Student: What is the target, and where does the binder sit on it?

Tutor: It is a single-stranded DNA-binding protein from Amedibacterium intestinale, possibly just one domain of it. The site combines a stretch of strands and loops with one side of a helix.

Student: The target sequence is: MNLSVFVGNVKEKPELMETPNGKFYAKVVISVERAFQNSEGITERDDIEFIFWNGLAKPFVDGVEKGSIVSVKARVQSRKYKNTKKETKLDYEFIVEKYSILVDKK

The starting antibody Fv is: VH: EVKLVESGGGLVQPGGSLSLSCAASGFDFSYFAMTWVRQPPGKALEWLALILSEPKGDTTEYSASVKGRFTISRDNSQSILYLQMNALRAEDSATYYCTRLANPEYLFLYWGQGTTLTVSS VL: DIQMTQSPASLSVSVGETVTITCRATKNIDDDLAWYQQKQGRSPQLLVYAADNLIDGVPSRFSGSGSGTQFSLRINSLQSEDFGNYYCQHNDDKRWTFGGGTKLEIK

This is the structural model for those sequences.
Amino acid sequence: MNLSVFVGNVKEKPELMETPNGKFYAKVVISVERAFQNSEGITERDDIEFIFWNGLAKPFVDGVEKGSIVSVKARVQSRKYKNTKKETKLDYEFIVEKYSILVDKK
Amino acid sequence: EVKLVESGGGLVQPGGSLSLSCAASGFDFSYFAMTWVRQPPGKALEWLALILSEPKGDTTEYSASVKGRFTISRDNSQSILYLQMNALRAEDSATYYCTRLANPEYLFLYWGQGTTLTVSS
Amino acid sequence: DIQMTQSPASLSVSVGETVTITCRATKNIDDDLAWYQQKQGRSPQLLVYAADNLIDGVPSRFSGSGSGTQFSLRINSLQSEDFGNYYCQHNDDKRWTFGGGTKLEIK
């Protein structure tokens, strides 16, 4: 089972991108508030990058601005690569499966 | 499907002017950088001008061969790319292609069919 | 600007043969090189990006290689639909230049 869910603020207006094979995507940093304060009484935030693929990318880009509040359901995907010293490095990507643009009810 | 259709080519005398247009469809035009590339008969391709996407301010760049004579512009509401060509010379005779770049790699991913300009006296 | 020198200018070969087209840049461009195919009467089409990555749908008989200043496009077991013009192009910066082209003809 591979599931993550986040709620946060879009840090910058996302840009619609395209792979050389014509697949649309967007890389979006969402600022997520921690559930606790640090030793100085400040609630810190985590900047987490998400990848929106294909049919999710354009509607999200069109529907958000800097500061928009969104929820995302994502899968975490590992990435292993060798650096120039032939050391294996492990990294992670958050691939969006579903999202909601949160709107105040009045 | 991405579709780019150039028009406005023709026969012009040296020193003359001509405006090319490219009608774009099948994608959200304002999100993509666009270029003009030309190909003289039997010769290689030459990049001429770039216009960036609306989010990047429609910023332009020109090759040295056309800077000062050609102006690239876009109408994002109508999805039309333009190339205004002034002070035309015989060496400007070519087929002119409208192209859409992939972002962020700026690869020449989609091309129109081309429109032909002939500059002769 | 970076200049691209492409060779040979033309090749006359038979179906089934293997060909190699080369491209040289005047400066190190890492792997920022693309290959385009242009069939007669048609606009160019992207075949290879980042020196060695094939666009989806391009037959596996095509392969790109190289880095730095020296690059190659290889076509194994040439087919009749492969004849036409081939261009390399650097995309290291926004002042793109193309190679002079290679015309691939049926012998």

How do I read the positions and outcomes?

Tutor: H: and L: mark the binder's heavy and light chains, and residues without a prefix are the target's. Numbering is sequential along each chain, not by an antibody scheme. Every structure and binding effect here is a model's prediction, not an experimental finding. Each round is compared with the parent, the best design so far.

Student: Does H:Y31P/H:K56P/L:Y49R improve recognition of the target?

Tutor: No, predicted recognition is far worse. In the parent, H:Tyr31 in CDR-H1 rests on Leu16 and hydrogen-bonds to Asp62, H:Lys56 in CDR-H2 forms a salt bridge with Glu15, and the framework residue L:Tyr49 lies against Pro20. The variant cannot be placed on the target reliably. Proline can make neither polar contact and restricts the backbone, but no single mutation can be blamed.

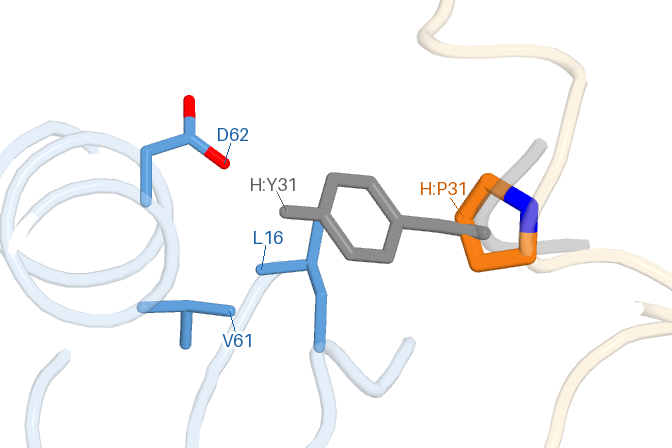
H:Y31P near Leu16, Val61 and Asp62, with the old side chain gray, the new one orange and target residues blue. The close-ups each come from a single predicted structure, whose polar contacts are dashed; the discussion ignores those that don't recur across predictions.

Student: Can you tell me whether H:E105R/L:L54I/L:I55V damages the interface?

Tutor: Yes, predicted binding suffers. H:Glu105 in CDR-H3 and L:Ile55 in CDR-L2 both lean on Pro20; the arginine makes no lasting contact, and the valine only grazes Pro20 and Asn21. L:Ile54 loses the leucine's faint touch on Asn21, and H:Asn103 trades a backbone hydrogen bond at Leu16 for one at Tyr25. Looser packing around Pro20 may contribute.

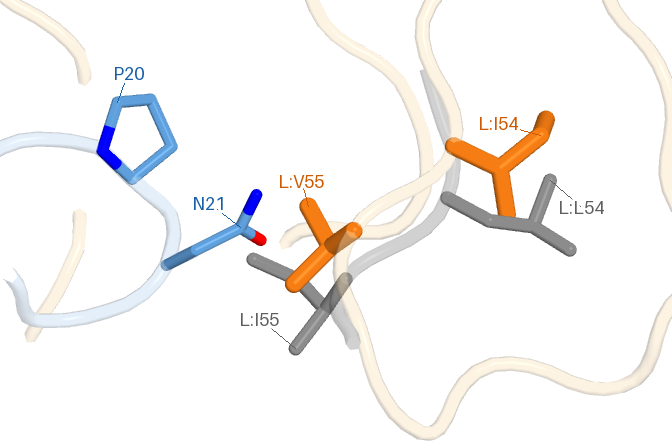
L:I55V and L:L54I beside Pro20 and Asn21.

Student: Is H:L109V an improvement or a regression over the parent?

Tutor: Neither; it is predicted to bind on par. This CDR-H3 leucine packs against Glu18 and Pro20, while the shorter valine just brushes Pro20. That packing seems dispensable, and the starting design remains the parent.

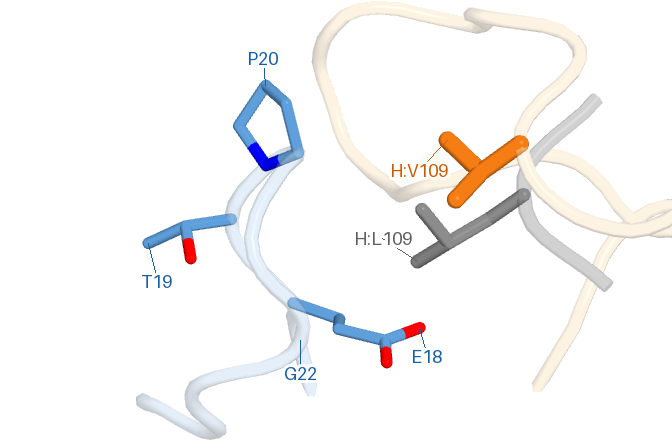
H:L109V with Glu18, Thr19, Pro20 and Gly22.

Student: Does H:S53N reduce the binder's affinity?

Tutor: No, predicted affinity increases, and this becomes the parent. The CDR-H2 serine has no stable target contact, whereas asparagine just reaches Glu15. Elsewhere, H:Tyr110 loses its hydrogen bond to Glu18. An amide could suit the Glu15 carboxylate, but so light a contact hardly explains the gain.

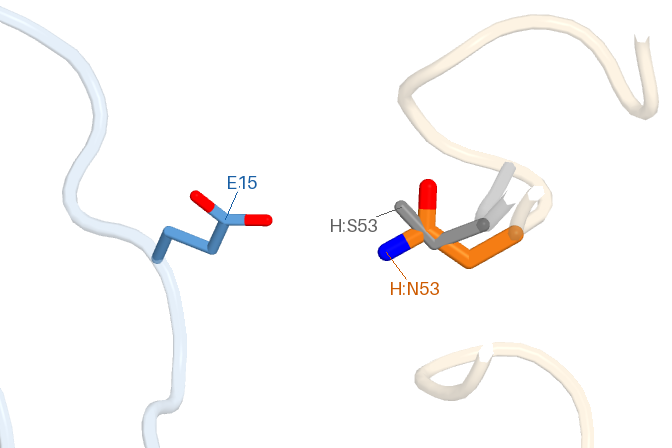
H:S53N next to Glu15.

Student: Does H:K56R/H:L109K/L:D56E confer better recognition?

Tutor: No, predicted recognition is about the same, so the parent stays. H:Arg56 keeps the salt bridge to Glu15 and adds packing. H:Lys109 gives up the leucine's packing on Glu18 but still lies against Pro20 and hydrogen-bonds to its backbone. In CDR-L2, L:Glu56 retains one of the aspartate's hydrogen bonds to Asn21, through the backbone, and loses the other. H:Phe32 gains contact with Leu16, and H:Tyr110 with Glu18. The changes may cancel, or each may matter little.

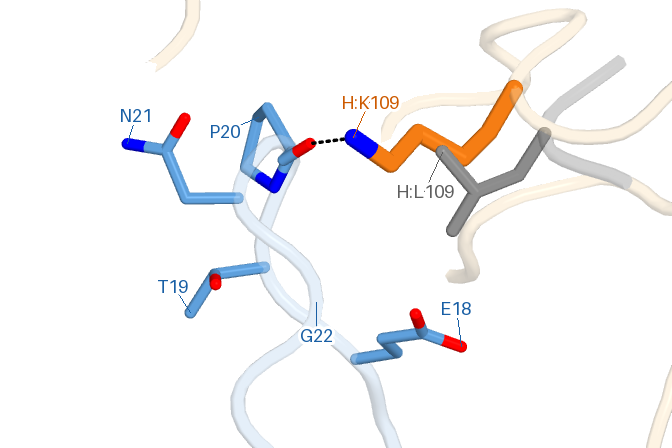
H:L109K with the target stretch from Glu18 to Gly22.

Student: Would H:E105L harm the interface?

Tutor: No, binding is predicted to hold. In this parent H:Glu105 has no persistent target contact, and leucine only skims Pro20. A hydrophobic side chain probably offers little when it buries so little surface, and it is not kept.

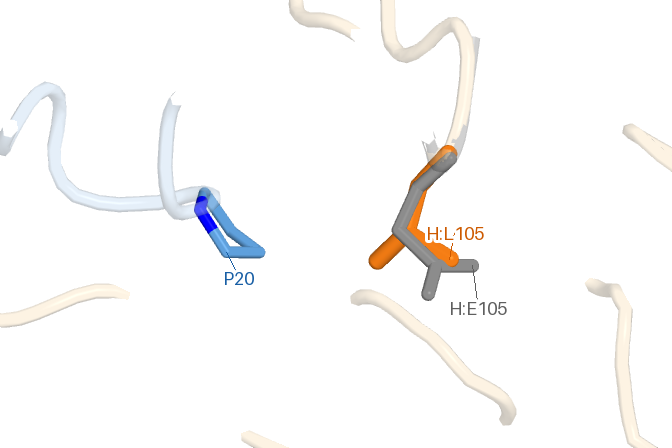
H:E105L near Pro20.

Student: For binding, is H:N53R/H:L101N/L:Y49F a step forward or back?

Tutor: A step back, by prediction. H:Arg53 turns a light touch on Glu15 into packing and a salt bridge. Position H:101 in CDR-H3 grazes Glu18 with either residue, and L:Phe49 sits on Pro20 as the tyrosine does. These contacts do not account for the decline. Replacing a leucine with a polar residue might unsettle the loop, but that mutation is not isolated.

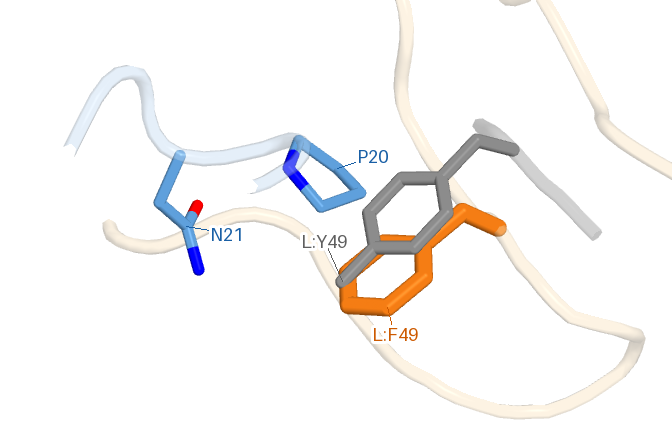
L:Y49F beside Pro20 and Asn21.

Student: Does L:D56K lower affinity?

Tutor: Yes, computed affinity decreases. Lysine keeps the packing and backbone hydrogen bond with Asn21 but loses the aspartate's other hydrogen bond, and new contacts from H:Phe32 to Leu16 and H:Tyr110 to Glu18 do not compensate. Glutamate loses the same bond in the earlier triple mutant without a net cost, so the charge reversal may be what matters.

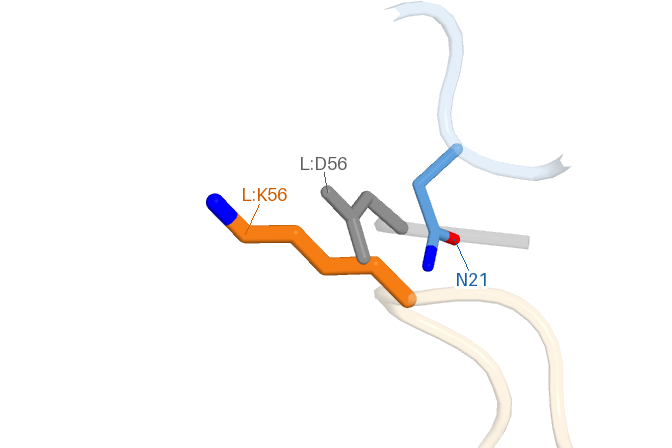
L:D56K at Asn21.

Student: Does H:P55I/H:K56R/H:L109K improve recognition?

Tutor: Yes, predicted recognition improves, and all three mutations enter the parent. H:Pro55 in CDR-H2 makes no sustained contact, but isoleucine packs against Lys13 and Glu15, plausibly along their hydrocarbon stems. H:Arg56 preserves the Glu15 salt bridge, H:Lys109 exchanges packing on Glu18 for a hydrogen bond to the Pro20 backbone, and H:Tyr110 engages Glu18 again. The last two mutations also appear in a neutral round, which makes the isoleucine a candidate for the gain without proving it.

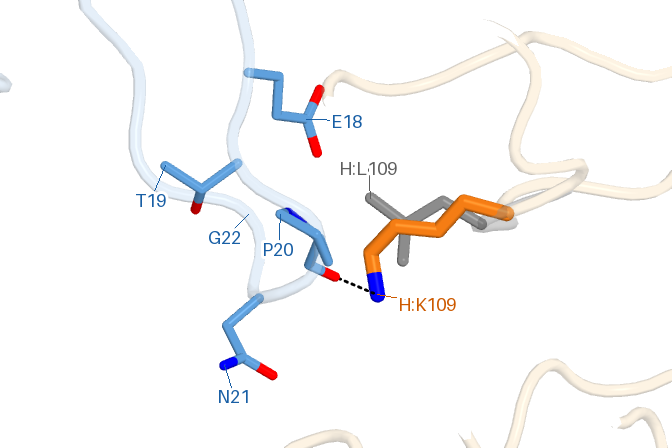
H:L109K alongside Glu18, Pro20 and neighboring target residues.

Student: Can you tell me whether L:D56E on its own damages the interface?

Tutor: No, modelled binding holds, and the parent is unchanged. Again the packing and backbone hydrogen bond with Asn21 survive while the other hydrogen bond goes. Since glutamate is tolerated and lysine is not, negative charge seems more important here than that bond.

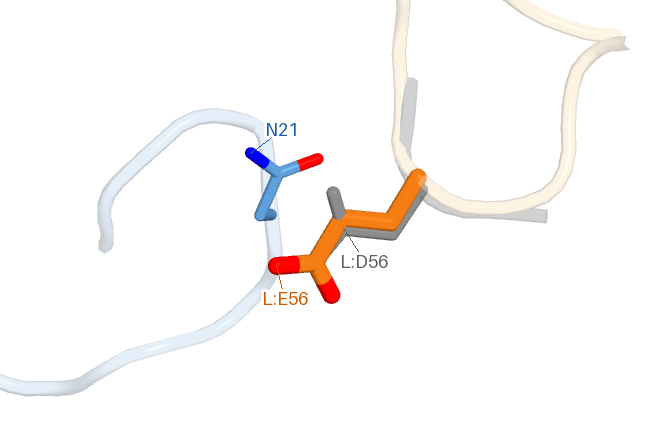
L:D56E at Asn21.

Student: Is H:R100K an improvement or a regression?

Tutor: Neither; predicted binding is level, so the arginine stays. This CDR-H3 residue forms a salt bridge with Glu18, and lysine forms one too. Either positive group appears to serve.

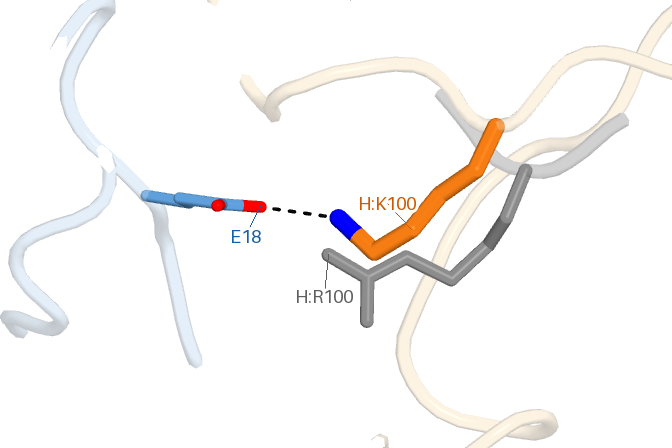
H:R100K facing Glu18.

Student: Does H:R100F reduce affinity?

Tutor: Yes, predicted affinity falls sharply. The salt bridge disappears, phenylalanine scarcely reaches Glu18, and the binder shifts on the target. Together with the lysine result, this suggests that a positive charge paired with Glu18 anchors the complex.

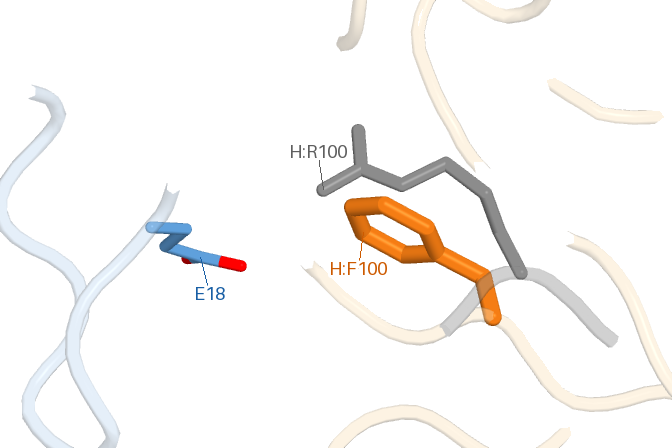
H:R100F facing Glu18.

Student: Does L:I55V alone give better recognition?

Tutor: No, computed recognition is essentially unaffected, and the isoleucine stays. Its packing on Pro20 gives way to glancing contacts with Pro20 and Asn21. Losing one carbon here seems tolerable, so the earlier decline involving this valine may come from its companions or their combination, although the parent differs.

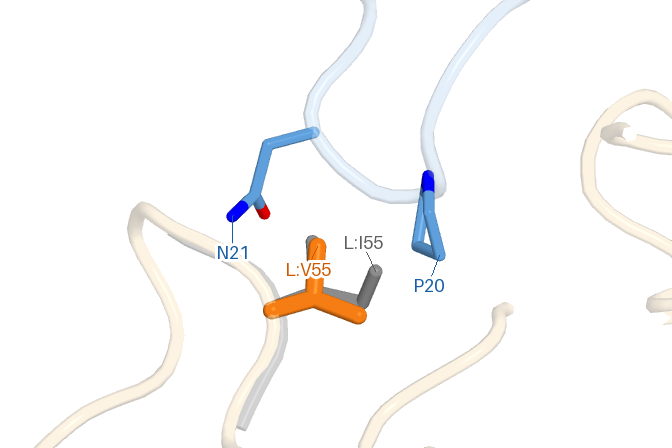
L:I55V beside Pro20 and Asn21.

Student: Would H:Y110L damage the interface?

Tutor: No, it is predicted to benefit binding, and it joins the parent. The tyrosine at the end of CDR-H3 packs on Glu18 and hydrogen-bonds to it, while leucine has no regular target contact. The contacts do not explain the gain. Perhaps leucine lets the loop settle better.

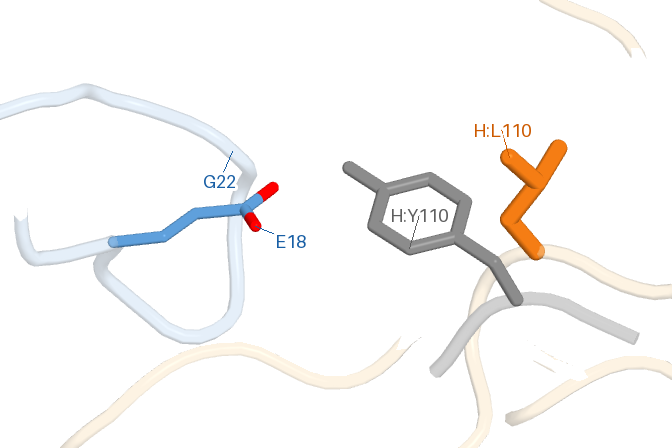
H:Y110L near Glu18 and Gly22.

Student: In terms of binding, does H:Y31R improve on the parent or fall behind?

Tutor: It falls far behind in the prediction. Here H:Tyr31 lies against Lys58 and Val61 on the helix and hydrogen-bonds to Asp62. Arginine forms a salt bridge with Asp62 but packs on Leu16 instead. H:Asp28 also loses its packing on Lys58, and H:Ile55 on Lys13, though H:Asn103 gains a hydrogen bond to the Leu16 backbone. A charge pair apparently cannot replace the ring's fit against the helix.

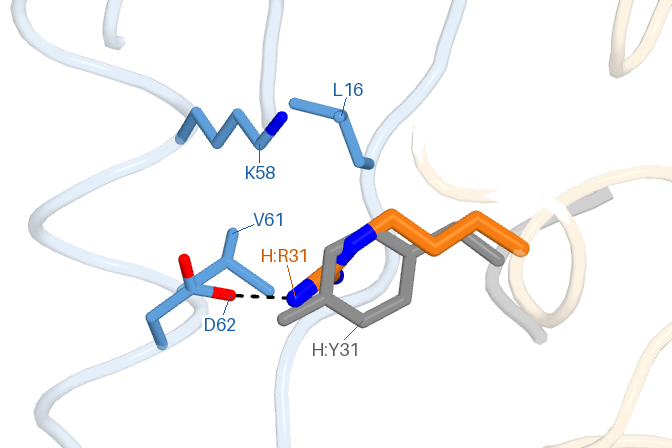
H:Y31R among Leu16, Lys58, Val61 and Asp62.

Student: Does H:A102G weaken affinity?

Tutor: Yes, modelled affinity decreases. This CDR-H3 alanine presses its methyl group against Glu18, and glycine leaves only a faint contact. H:Asn103 gains a hydrogen bond to the Leu16 backbone, but the lost packing, or a more flexible loop, probably outweighs it.

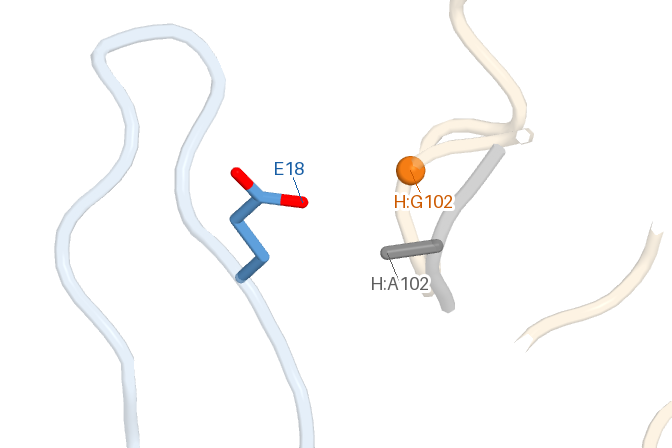
H:A102G against Glu18.

Student: Does H:I55K improve recognition?

Tutor: No, predicted recognition worsens. Isoleucine packs on both Lys13 and Glu15; lysine keeps only Lys13 and forms no salt bridge with Glu15. It also brings like charges together. This supports the idea that the spot suits hydrophobic packing despite its charged neighbors.

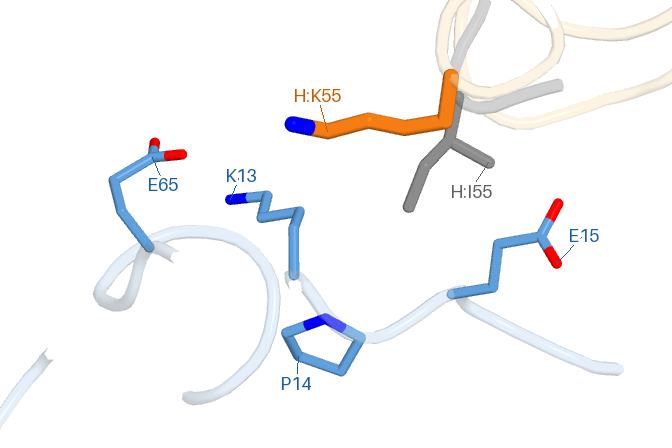
H:I55K with Lys13, Pro14, Glu15 and Glu65.

Student: Can you tell me whether H:Y31F hurts the interface?

Tutor: Yes, binding is expected to suffer. Phenylalanine still packs on Lys58 and Val61, and also on Leu16 and Asp62, but without a hydroxyl it cannot hydrogen-bond to Asp62. H:Glu105 loses its contact with Pro20 as well. The drop is smaller than with arginine, suggesting that both ring and hydroxyl contribute.

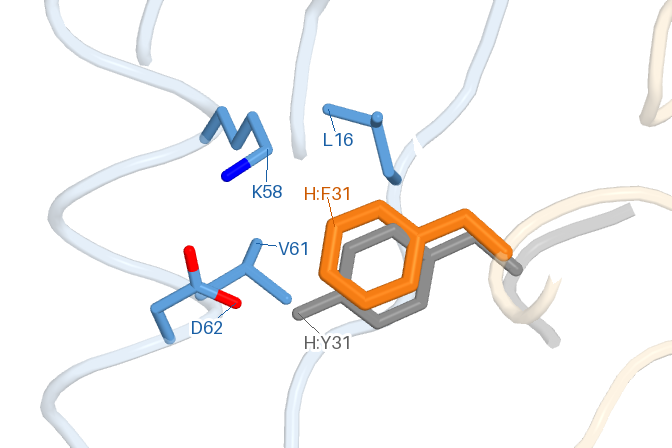
H:Y31F among Leu16, Lys58, Val61 and Asp62.

Student: Which design is best overall?

Tutor: The one carrying H:S53N/H:P55I/H:K56R/H:L109K/H:Y110L. It is predicted to bind far better than the start, with moderate confidence in the modelled interface.

Its sequence is: VH: EVKLVESGGGLVQPGGSLSLSCAASGFDFSYFAMTWVRQPPGKALEWLALILNEIRGDTTEYSASVKGRFTISRDNSQSILYLQMNALRAEDSATYYCTRLANPEYLFKLWGQGTTLTVSS VL: DIQMTQSPASLSVSVGETVTITCRATKNIDDDLAWYQQKQGRSPQLLVYAADNLIDGVPSRFSGSGSGTQFSLRINSLQSEDFGNYYCQHNDDKRWTFGGGTKLEIK

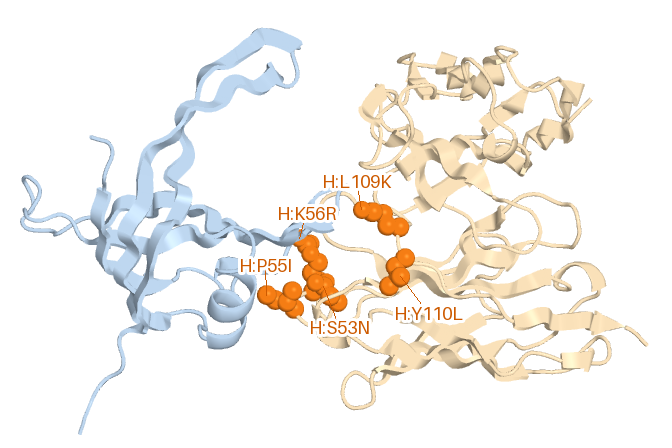
The final complex, with the target pale blue, the binder pale orange and side chains that differ from the start as orange spheres.

Student: So what does this target want from a binder?

Tutor: The predictions favor a positive charge at H:100, arginine or lysine, to pair with Glu18, and the methyl of H:Ala102 against the same residue. On the helix they favor tyrosine at H:31, with its ring on Lys58 and Val61 and its hydroxyl on Asp62, while H:Asp28 pairs with Lys58.

Around Glu15, the best model has hydrogen bonds from H:Asn53 and H:Asn103, a salt bridge from H:Arg56, and hydrophobic H:Ile55 reaching across to Lys13. Pro20 is surrounded by H:Glu105, H:Leu107, H:Lys109, L:Tyr49 and L:Ile55, and some substitutions at H:105, H:109 and L:55 are tolerated. An acidic residue is favored at L:56 beside Asn21, and leucine over tyrosine at H:110.

The predictions argue against phenylalanine at H:100, arginine or phenylalanine at H:31, glycine at H:102, and lysine at H:55 or L:56. They also caution against judging a mutation by its new contacts alone, since variants that add a salt bridge here can still fare worse.